# Fitting a nanobody to a halobacterial DUF192 protein

The surface this nanobody covers combines a short helix, the loops around it and parts of nearby strands, mixing hydrophobic side chains with acidic ones. It belongs to the target, a DUF192 domain-containing protein from Halobacteria.

Target sequence: MLFVHDRPGTHAYVMRDMAFPLDIVFVASNGTVTRIHHAELPPAGTRDSDLTRYRGTGKYVLEVPYGYTNETGISVGDTVDIDGYDG

Starting nanobody: QVQLVESGGGLVQAGGSLRLSCAASGFSISTALMHWYRQAPGKEREWVAAITSRDSLTHYADSVKGRFTISRDNAKNTVYLQMNSLKPEDTAVYYCNVIEPIGVFGYNSYWGQGTQVTVSA

In silico complex, binder last:
């Protein structure tokens, strides 16, 4: 899933009510990957206030299957083509 | 044609072990992200484990950590789930899932037909 923010900035994502883990990828306006989180499912019964905050700076945030960035070799500092996103 | 065939399920007593296999054809697992999922009767399908092709990085759901091990054998084009210390709550149909990258963030997702695991008290 692709999230596009109105402007570049620092954003935080949580794994609320997720059925499966994700790679959360922050991307700058120019297509540079700025942060990657390998976001695991929270323990059962975790309160919203206790959920891990996955923070990063960027204009775009991509949610892909857990391990996808490891599988493809996508790393912080790489330039990616957001227009090629087909998820 | 990508095909995934799960096998190795069956009936086992609590505390026992099973090893599931996911044999892939029409696709090489050496370049794929592989997951195991399970679905108990009347419940949503839940994620169990993942293994990457690069570095064979593994991850597990909390409910199975320390008991289940995902592994791969690229020569046999097969992914395994070794299930130890089985509990009745592990009873489910187990599915393997392949994620085949086709672009930077584009991918195909394929599923097997599943194998039944039943753990008796």
């Amino acid at each position: 899933m692709l999230f596009v923010h109105d402007r570049p900035g620092t954003h935080a994502y949580v794994m609320r009510d997720m059925a499966f883990p994700l790679d959360i990828v922050f991307v700058a306006s120019n297509g540079t990957v700025t942060r990657i989180h390998h976001a695991e499912l929270p323990p059962a019964g975790t309160r919203d206030s206790d959920l891990t905050r996955y923070r990063g700076t960027g204009k775009y945030v991509l949610e892909v299957p857990y391990g996808y960035t490891n599988e493809t070799g996508i790393s912080v500092g790489d330039t990616v083509d957001i227009d090629g996103y087909d998820g | 044609q990508v095909q995934l065939v799960e096998s190795g399920g069956g009936l086992v007593q609590a505390g026992g072990s099973l090893r599931l296999s996911c044999a892939a054809s029409g696709f090489s697992i050496s370049t794929a992200l592989m997951h195991w999922y399970r679905q108990a009767p009347g419940k949503e399908r839940e994620w169990v484990a993942a293994i990457t092709s690069r570095d064979s990085l593994t991850h597990y759901a909390d409910s199975v950590k320390g008991r289940f091990t995902i592994s791969r054998d690229n020569a046999k084009n097969t992914v395994y789930l070794q299930m130890n210390s089985l509990k009745p709550e592990d009873t489910a149909v187990y599915y393997c899932n392949v994620i085949e990258p086709i672009g930077v963030f584009g991918y195909n997702s394929y599923w097997g037909q599943g194998t039944q695991v039943t753990v008796s008290a």

Every structure and verdict here comes from computation, and no affinity has been measured. Numbering runs sequentially along each chain, without an antibody scheme. Target residues are marked as such, and all others are the binder's.

Initially, the binding loops CDR1 and CDR2 meet the target around its Glu71, while CDR3 surrounds its Tyr68 and framework Trp47 rests on its Phe20 and Pro21. Each step mutates the incumbent, the best design so far, which is replaced only by a variant predicted to be better.

## The CDR3 tip and the helix edge

Problem 1. Would the binder bind better or worse after V104M?

Solution. Neither; predicted binding is similar. Val104 touches target Val80 and hydrogen-bonds through its backbone to target Tyr68. The longer methionine also reaches target Ile74 but loses that bond, perhaps an even trade. The starting design stays.

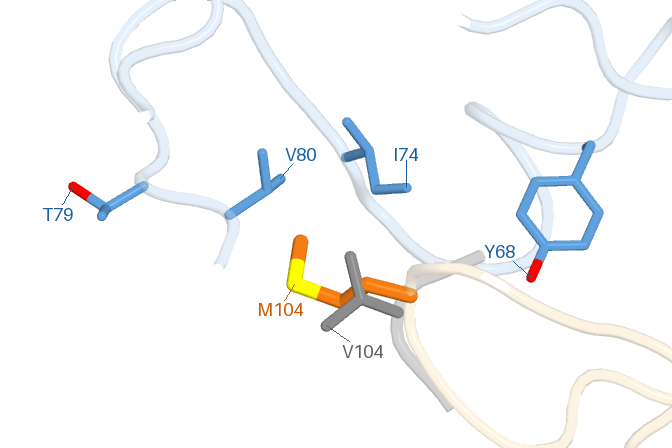
V104M near target Tyr68, Ile74, Thr79 and Val80, with the old side chain gray, the new one orange and target residues blue. In every panel, a dashed line is a polar contact in that particular model; the description keeps to bonds found in a majority of the models.

Problem 2. After L33M/T52D, does the binder bind more or less avidly?

Solution. Less avidly, the model suggests, and it cannot place the variant reliably. In the incumbent, Leu33 lies against target Gly67 and Glu71, and Thr52 grazes the same area. An aspartate beside that glutamate may be repelled, though either mutation could be responsible.

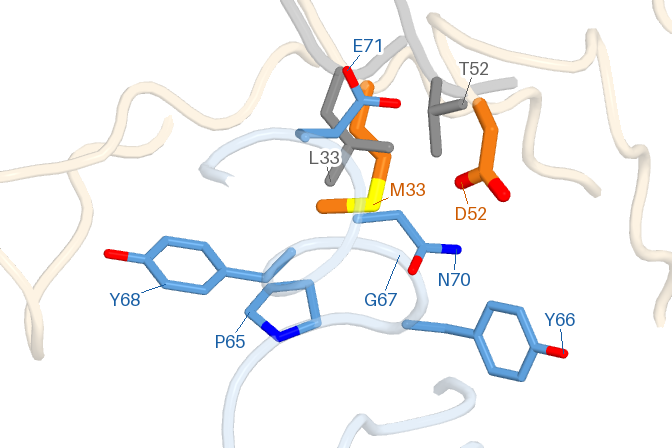
L33M/T52D with target Gly67, Asn70 and Glu71.

Problem 3. How does the T31I variant compare with the incumbent in affinity?

Solution. It matches closely in the prediction. Threonine and isoleucine both only brush target Glu71, so the added hydrophobic surface probably has little to bury. Phe105 loses contact with target Tyr68, at no evident cost.

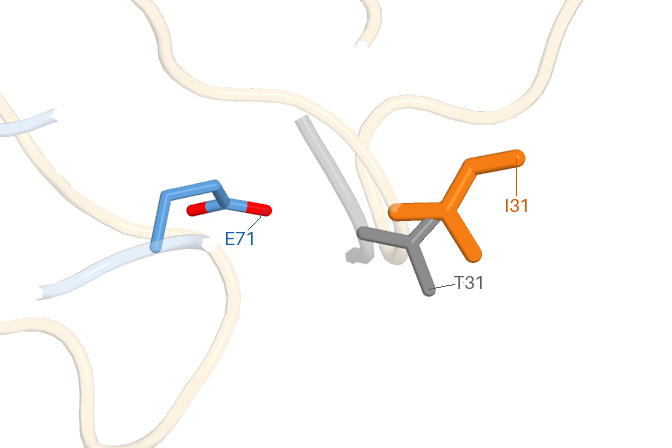
T31I beside target Glu71.

Problem 4. H35Q/V104M/G106L would impair recognition of the target. True?

Solution. Not true; predicted recognition improves, and this becomes the incumbent. Gln35 gives up histidine's hydrogen bond to the backbone of target Tyr66. However, Met104 spreads over target Ile74, Thr79 and Val80, and Leu106 reaches target Tyr85, both keeping backbone bonds to target Tyr68. Since V104M alone is neutral, the gain apparently needs at least one of its companions.

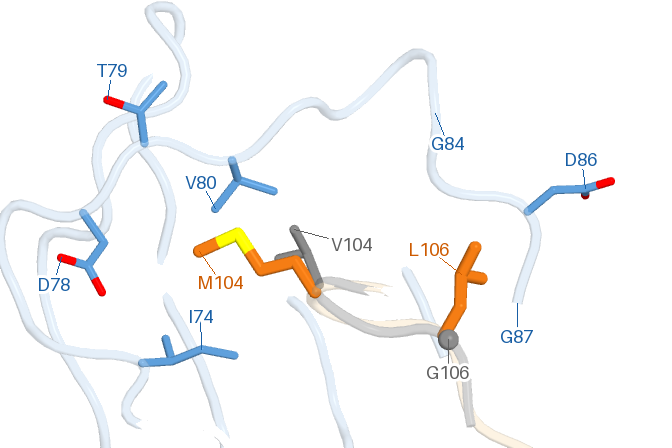
V104M/G106L near target Ile74, Val80, Gly84 and Asp86.

## The loops around target Tyr68

Problem 5. Does the S53F/I99Y/M104L variant bind more tightly than the incumbent?

Solution. No; predicted binding is far weaker, with no dependable docking. The incumbent's Ser53 hydrogen-bonds to target Glu71, Ile99 fits against target Pro65 and Tyr68, and Met104 covers the patch around target Val80. Phenylalanine removes serine's hydroxyl, and either new ring might crowd its site.

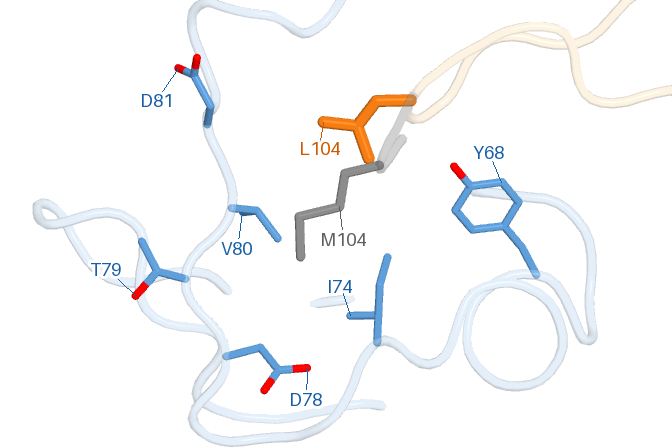
M104L among target Ile74, Thr79 and Val80.

Problem 6. Would binding be better or worse after A32V/P101D/L106M?

Solution. Much worse, by prediction, and the complex is unresolved. Before the change, Ala32 makes a backbone bond to target Glu71, Pro101 rests on target Tyr68 and Thr72, and Leu106 touches target Tyr85. Swapping a rigid, nonpolar proline for a charge near this acidic surface is a plausible cause, though not an isolated one.

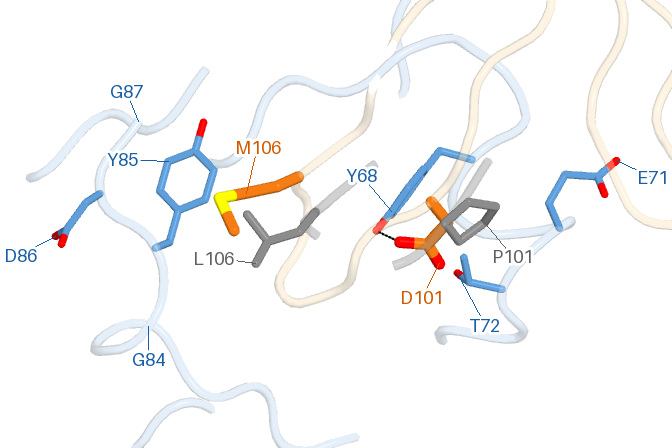
P101D/L106M near target Tyr68, Thr72 and Tyr85.

Problem 7. After S53K/L57T/Y107R, is the target bound more or less avidly?

Solution. Far less avidly, it seems, as the model finds no convincing arrangement. The mutations replace Ser53 at target Glu71, Leu57 against target Asn70, and the Tyr107 ring against target Pro65 and Tyr68. Positive charge might seem suited to an acidic target, but here it evidently fails to compensate.

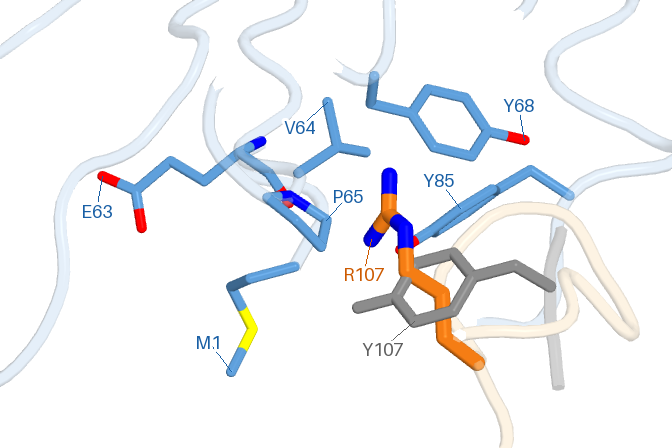
Y107R near target Pro65 and Tyr68, with the variant laid onto the earlier design's pose.

Problem 8. How does S53K/G103A/F105I compare with the incumbent?

Solution. It falls far short in predicted affinity, and its placement is uncertain. The incumbent's Phe105 sits in a hydrophobic pocket of target Val25, Leu62, Ile74, Val80 and Tyr85, which isoleucine may underfill. Losing Ser53 or altering Gly103, whose backbone bonds to target Tyr68, could also matter.

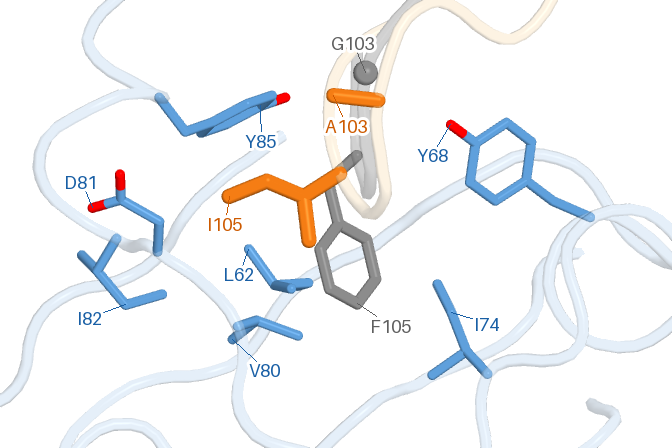
G103A/F105I near target Leu62, Tyr68, Ile74, Val80 and Tyr85.

Problem 9. L57V/G103V/M104I would impair recognition. True?

Solution. True; predicted recognition suffers greatly, and no trustworthy complex emerges. Valine shortens the side chain that meets target Asn70. Positions 103 and 104, both backbone-bonded to target Tyr68 in the incumbent, become adjacent beta-branched residues, which might strain the turn.

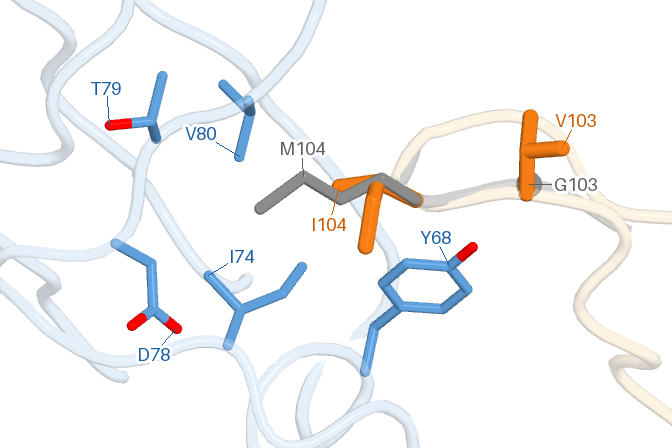
G103V/M104I near target Tyr68, Ile74 and Val80.

Problem 10. Does the M104V/L106G variant bind more tightly?

Solution. No; modelled binding is weaker. The backbone bonds to target Tyr68 survive, but position 104 lets go of target Ile74 and Thr79, and position 106 of target Tyr85. Only H35Q remains from step 4, so that gain seems to depend on the CDR3 side chains.

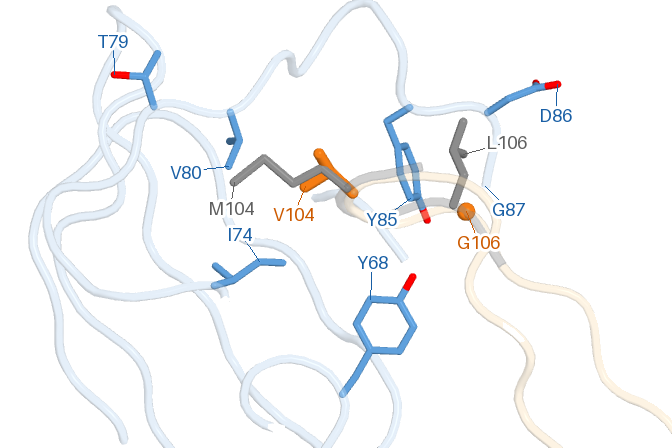
M104V/L106G near target Ile74, Thr79, Val80 and Tyr85.

Problem 11. Would the binder fare better or worse after L33N/Y107W?

Solution. Far worse in the model, which cannot settle on a binding mode. Asparagine replaces the nonpolar Leu33 against target Glu71, while tryptophan enlarges the ring beside target Pro65 and Tyr68. Lost packing or crowding could each explain it.

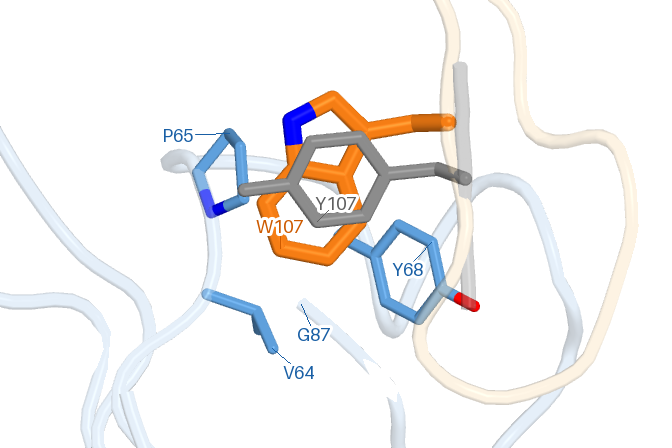
Y107W beside target Val64, Pro65 and Tyr68.

## The target's C-terminal stretch and the helix flank

Problem 12. After L106N, does the binder bind more or less avidly?

Solution. More avidly, the prediction says, and it becomes the incumbent. Asparagine trades leucine's contact with target Tyr85 for hydrogen bonds to the backbone of target Gly84 and Asp86, keeping its own backbone bond to target Tyr68. This lone mutation suggests that the exposed main chain here rewards a polar partner.

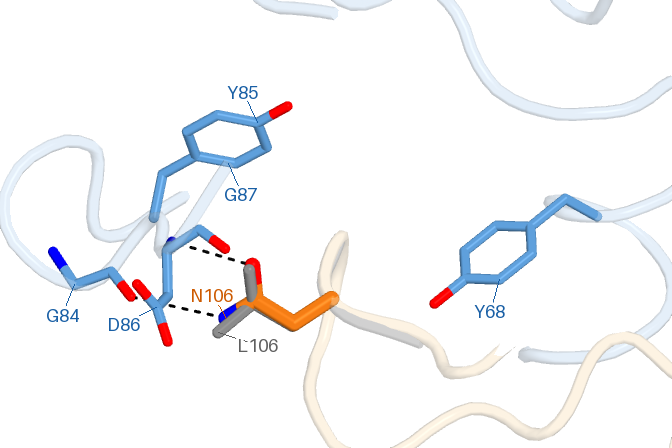
L106N with target Tyr68, Gly84, Tyr85 and Asp86.

Problem 13. How does S53R/L57I/M104I compare with the incumbent?

Solution. Its computed affinity falls far short, without a reliable pose. Ser53 at target Glu71, Leu57 at target Asn70 and Met104 around target Val80 are all replaced. Large residues at 53 repeatedly accompany such losses, hinting at limited room, but M104I also appears in step 9.

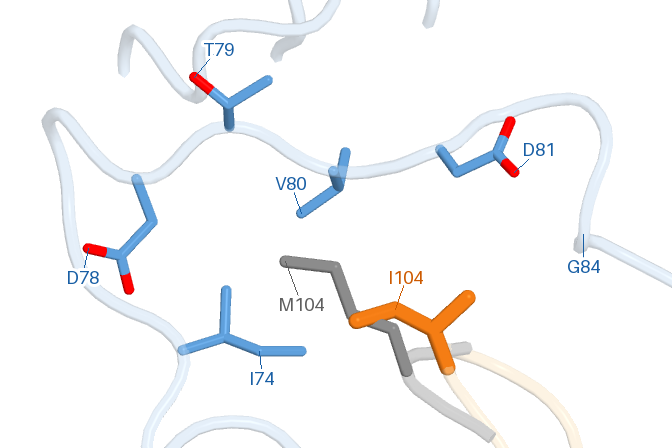
M104I near target Ile74, Thr79 and Val80.

Problem 14. L33P/R54Q would impair recognition. True?

Solution. True; predicted recognition is severely impaired, and the docking is doubtful. Leu33 lies against target Glu71, while Arg54 only skims target Asn70, Glu71 and Gly73. Proline may distort CDR1, and glutamine removes a positive charge near the glutamate.

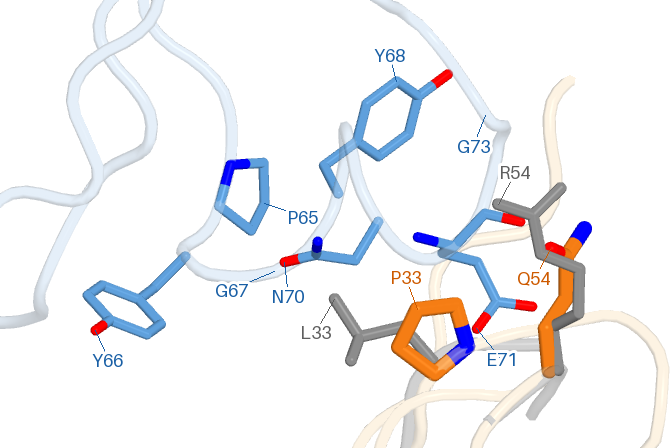
L33P/R54Q near target Gly67, Asn70 and Glu71, with the variant laid onto the earlier design's pose.

Problem 15. Does the Q35H/G103Y variant bind more tightly?

Solution. Yes, it is predicted to, and it takes over as incumbent. Gln35 has no lasting contact, whereas histidine restores the bond to the backbone of target Tyr66. Tyr103 exchanges glycine's backbone bond to target Tyr68 for a hydrogen bond and packing with target Asp81. Met104 shifts from target Ile74 and Thr79 toward that aspartate, and Leu33 gains target Gly67 and Tyr68. Either mutation may contribute.

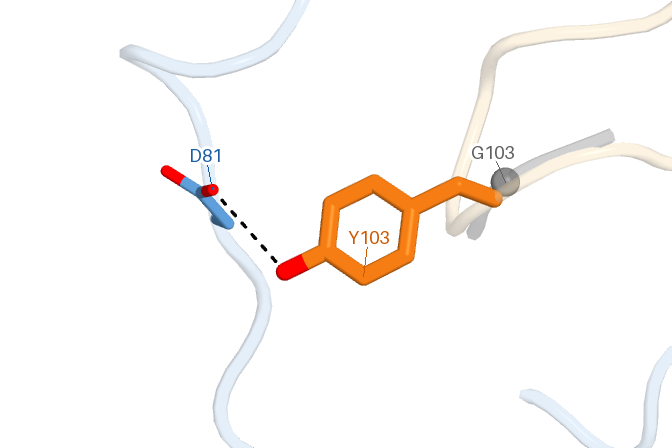
G103Y beside target Asp81.

## Around target Glu71 and Asp81

Problem 16. Would binding be better or worse after A32K?

Solution. Worse, according to the model. Lysine keeps alanine's backbone bond to target Glu71 but forms no salt bridge. Leu33 loses target Gly67 and Tyr68, and His35 loses its hydrogen bond, suggesting that the long side chain unsettles CDR1.

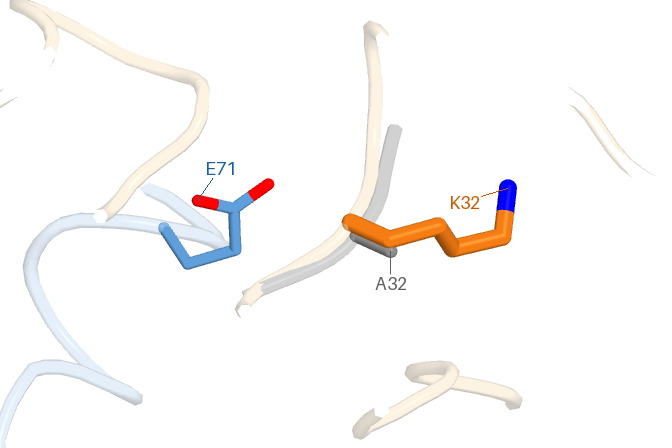
A32K beside target Glu71.

Problem 17. After T31L/P101V/Y103F, is the target bound more or less avidly?

Solution. Much less avidly, by prediction. Leu31 stays marginal, and Val101 keeps proline's contacts with target Tyr68 and Thr72. Phe103, lacking the hydroxyl, loses target Asp81. Asn106 also drops its bond to target Tyr68, and Trp47 leaves target Phe20. The hydroxyl is the clearest suspect, although valine could also loosen the loop.

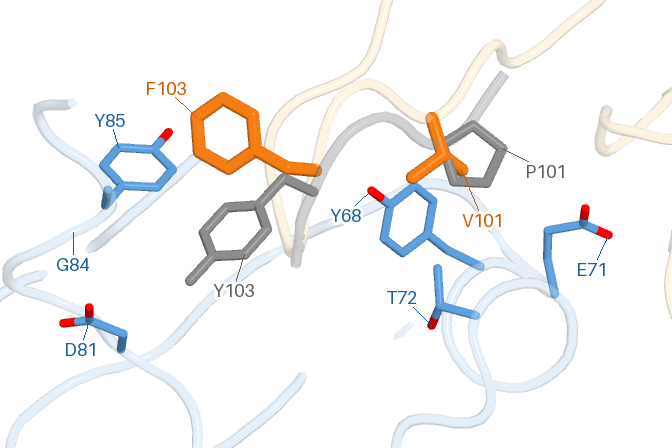
P101V/Y103F near target Tyr68, Thr72 and Asp81.

Problem 18. How does A32P/S53D/L57I compare with the incumbent?

Solution. It outperforms it in predicted affinity and is carried forward. Pro32 loses alanine's backbone bond to target Glu71. Asp53 keeps its own, but replaces serine's side-chain bond with a like charge near that glutamate. Ile57 meets target Asn70 as leucine did. These local changes do not explain the gain, which may come from reseating: His35 now nestles against target Pro65 and Tyr66, Thr52 reaches target Gly67, and Asp62 no longer crowds the like-charged target Glu40.

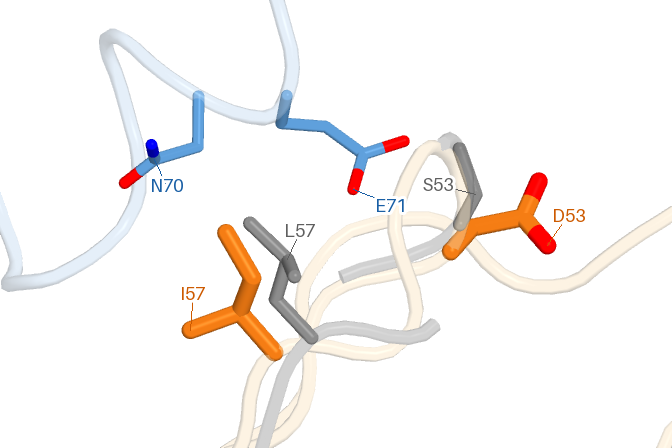
S53D/L57I with target Asn70 and Glu71.

Problem 19. T31R/P32K/D53S would impair recognition. True?

Solution. True; predicted recognition declines. Arg31 merely grazes target Glu71, while Lys32 and Ser53 recover hydrogen bonds to it. Yet the new packing of His35 and Thr52 disappears, and Asp62 again approaches target Glu40. How the loops sit seems to matter more than bonding to this glutamate.

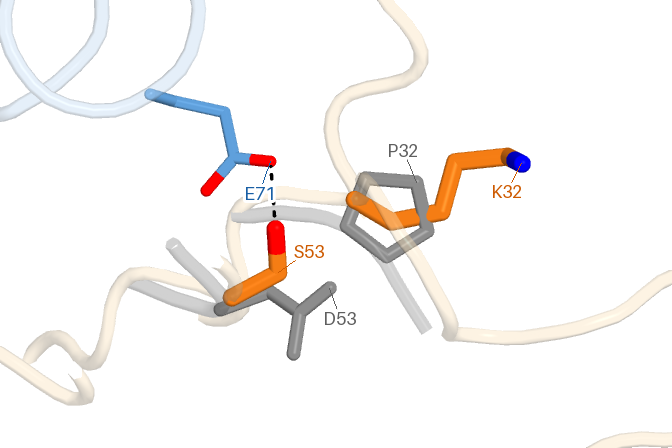
P32K/D53S beside target Glu71.

## The whole interface

The best design is that of step 18, carrying A32P/S53D/L57I/G103Y/V104M/G106N relative to the start. Its predicted binding is far better, and its interface is modelled with confidence.

Final nanobody: QVQLVESGGGLVQAGGSLRLSCAASGFSISTPLMHWYRQAPGKEREWVAAITDRDSITHYADSVKGRFTISRDNAKNTVYLQMNSLKPEDTAVYYCNVIEPIYMFNYNSYWGQGTQVTVSA

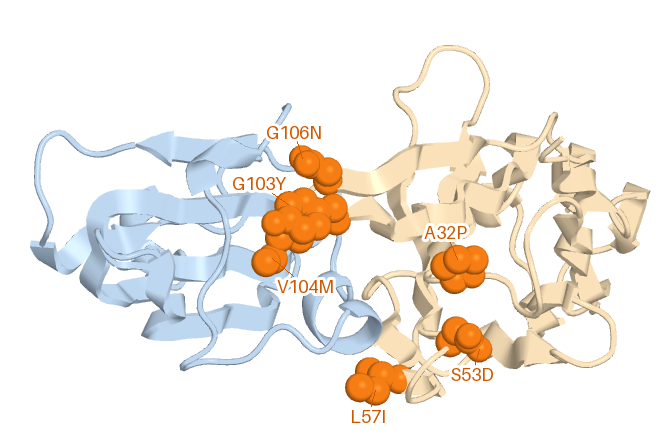
The final complex, with the target pale blue, the binder pale orange and side chains that differ from the start as orange spheres.

The predictions favor a CDR3 that surrounds target Tyr68 with Ile99, Pro101, Tyr107 and backbone bonds from 104 and 106, while the aromatic Phe105 fills the hydrophobic pocket. At its rim, they favor flexible methionine at 104 over target Val80, tyrosine at 103 for target Asp81, and asparagine at 106 for the backbone of target Gly84 and Asp86. The asparagine has the cleanest support, since it improves the prediction on its own.

Elsewhere, the favored design keeps Leu33 and His35 along target Pro65 to Tyr68, framework aromatics on target Phe20, compact residues at 32 and 53, and leucine or isoleucine at 57. The predictions argue against lysine at 32 and, less conclusively because other mutations come with them, against bulk at 53, isoleucine at 104, losing the hydroxyl at 103, and replacing Leu33, Pro101, Phe105 or Tyr107. Although the surface is acidic, no variant that adds lysine or arginine is predicted to bind better.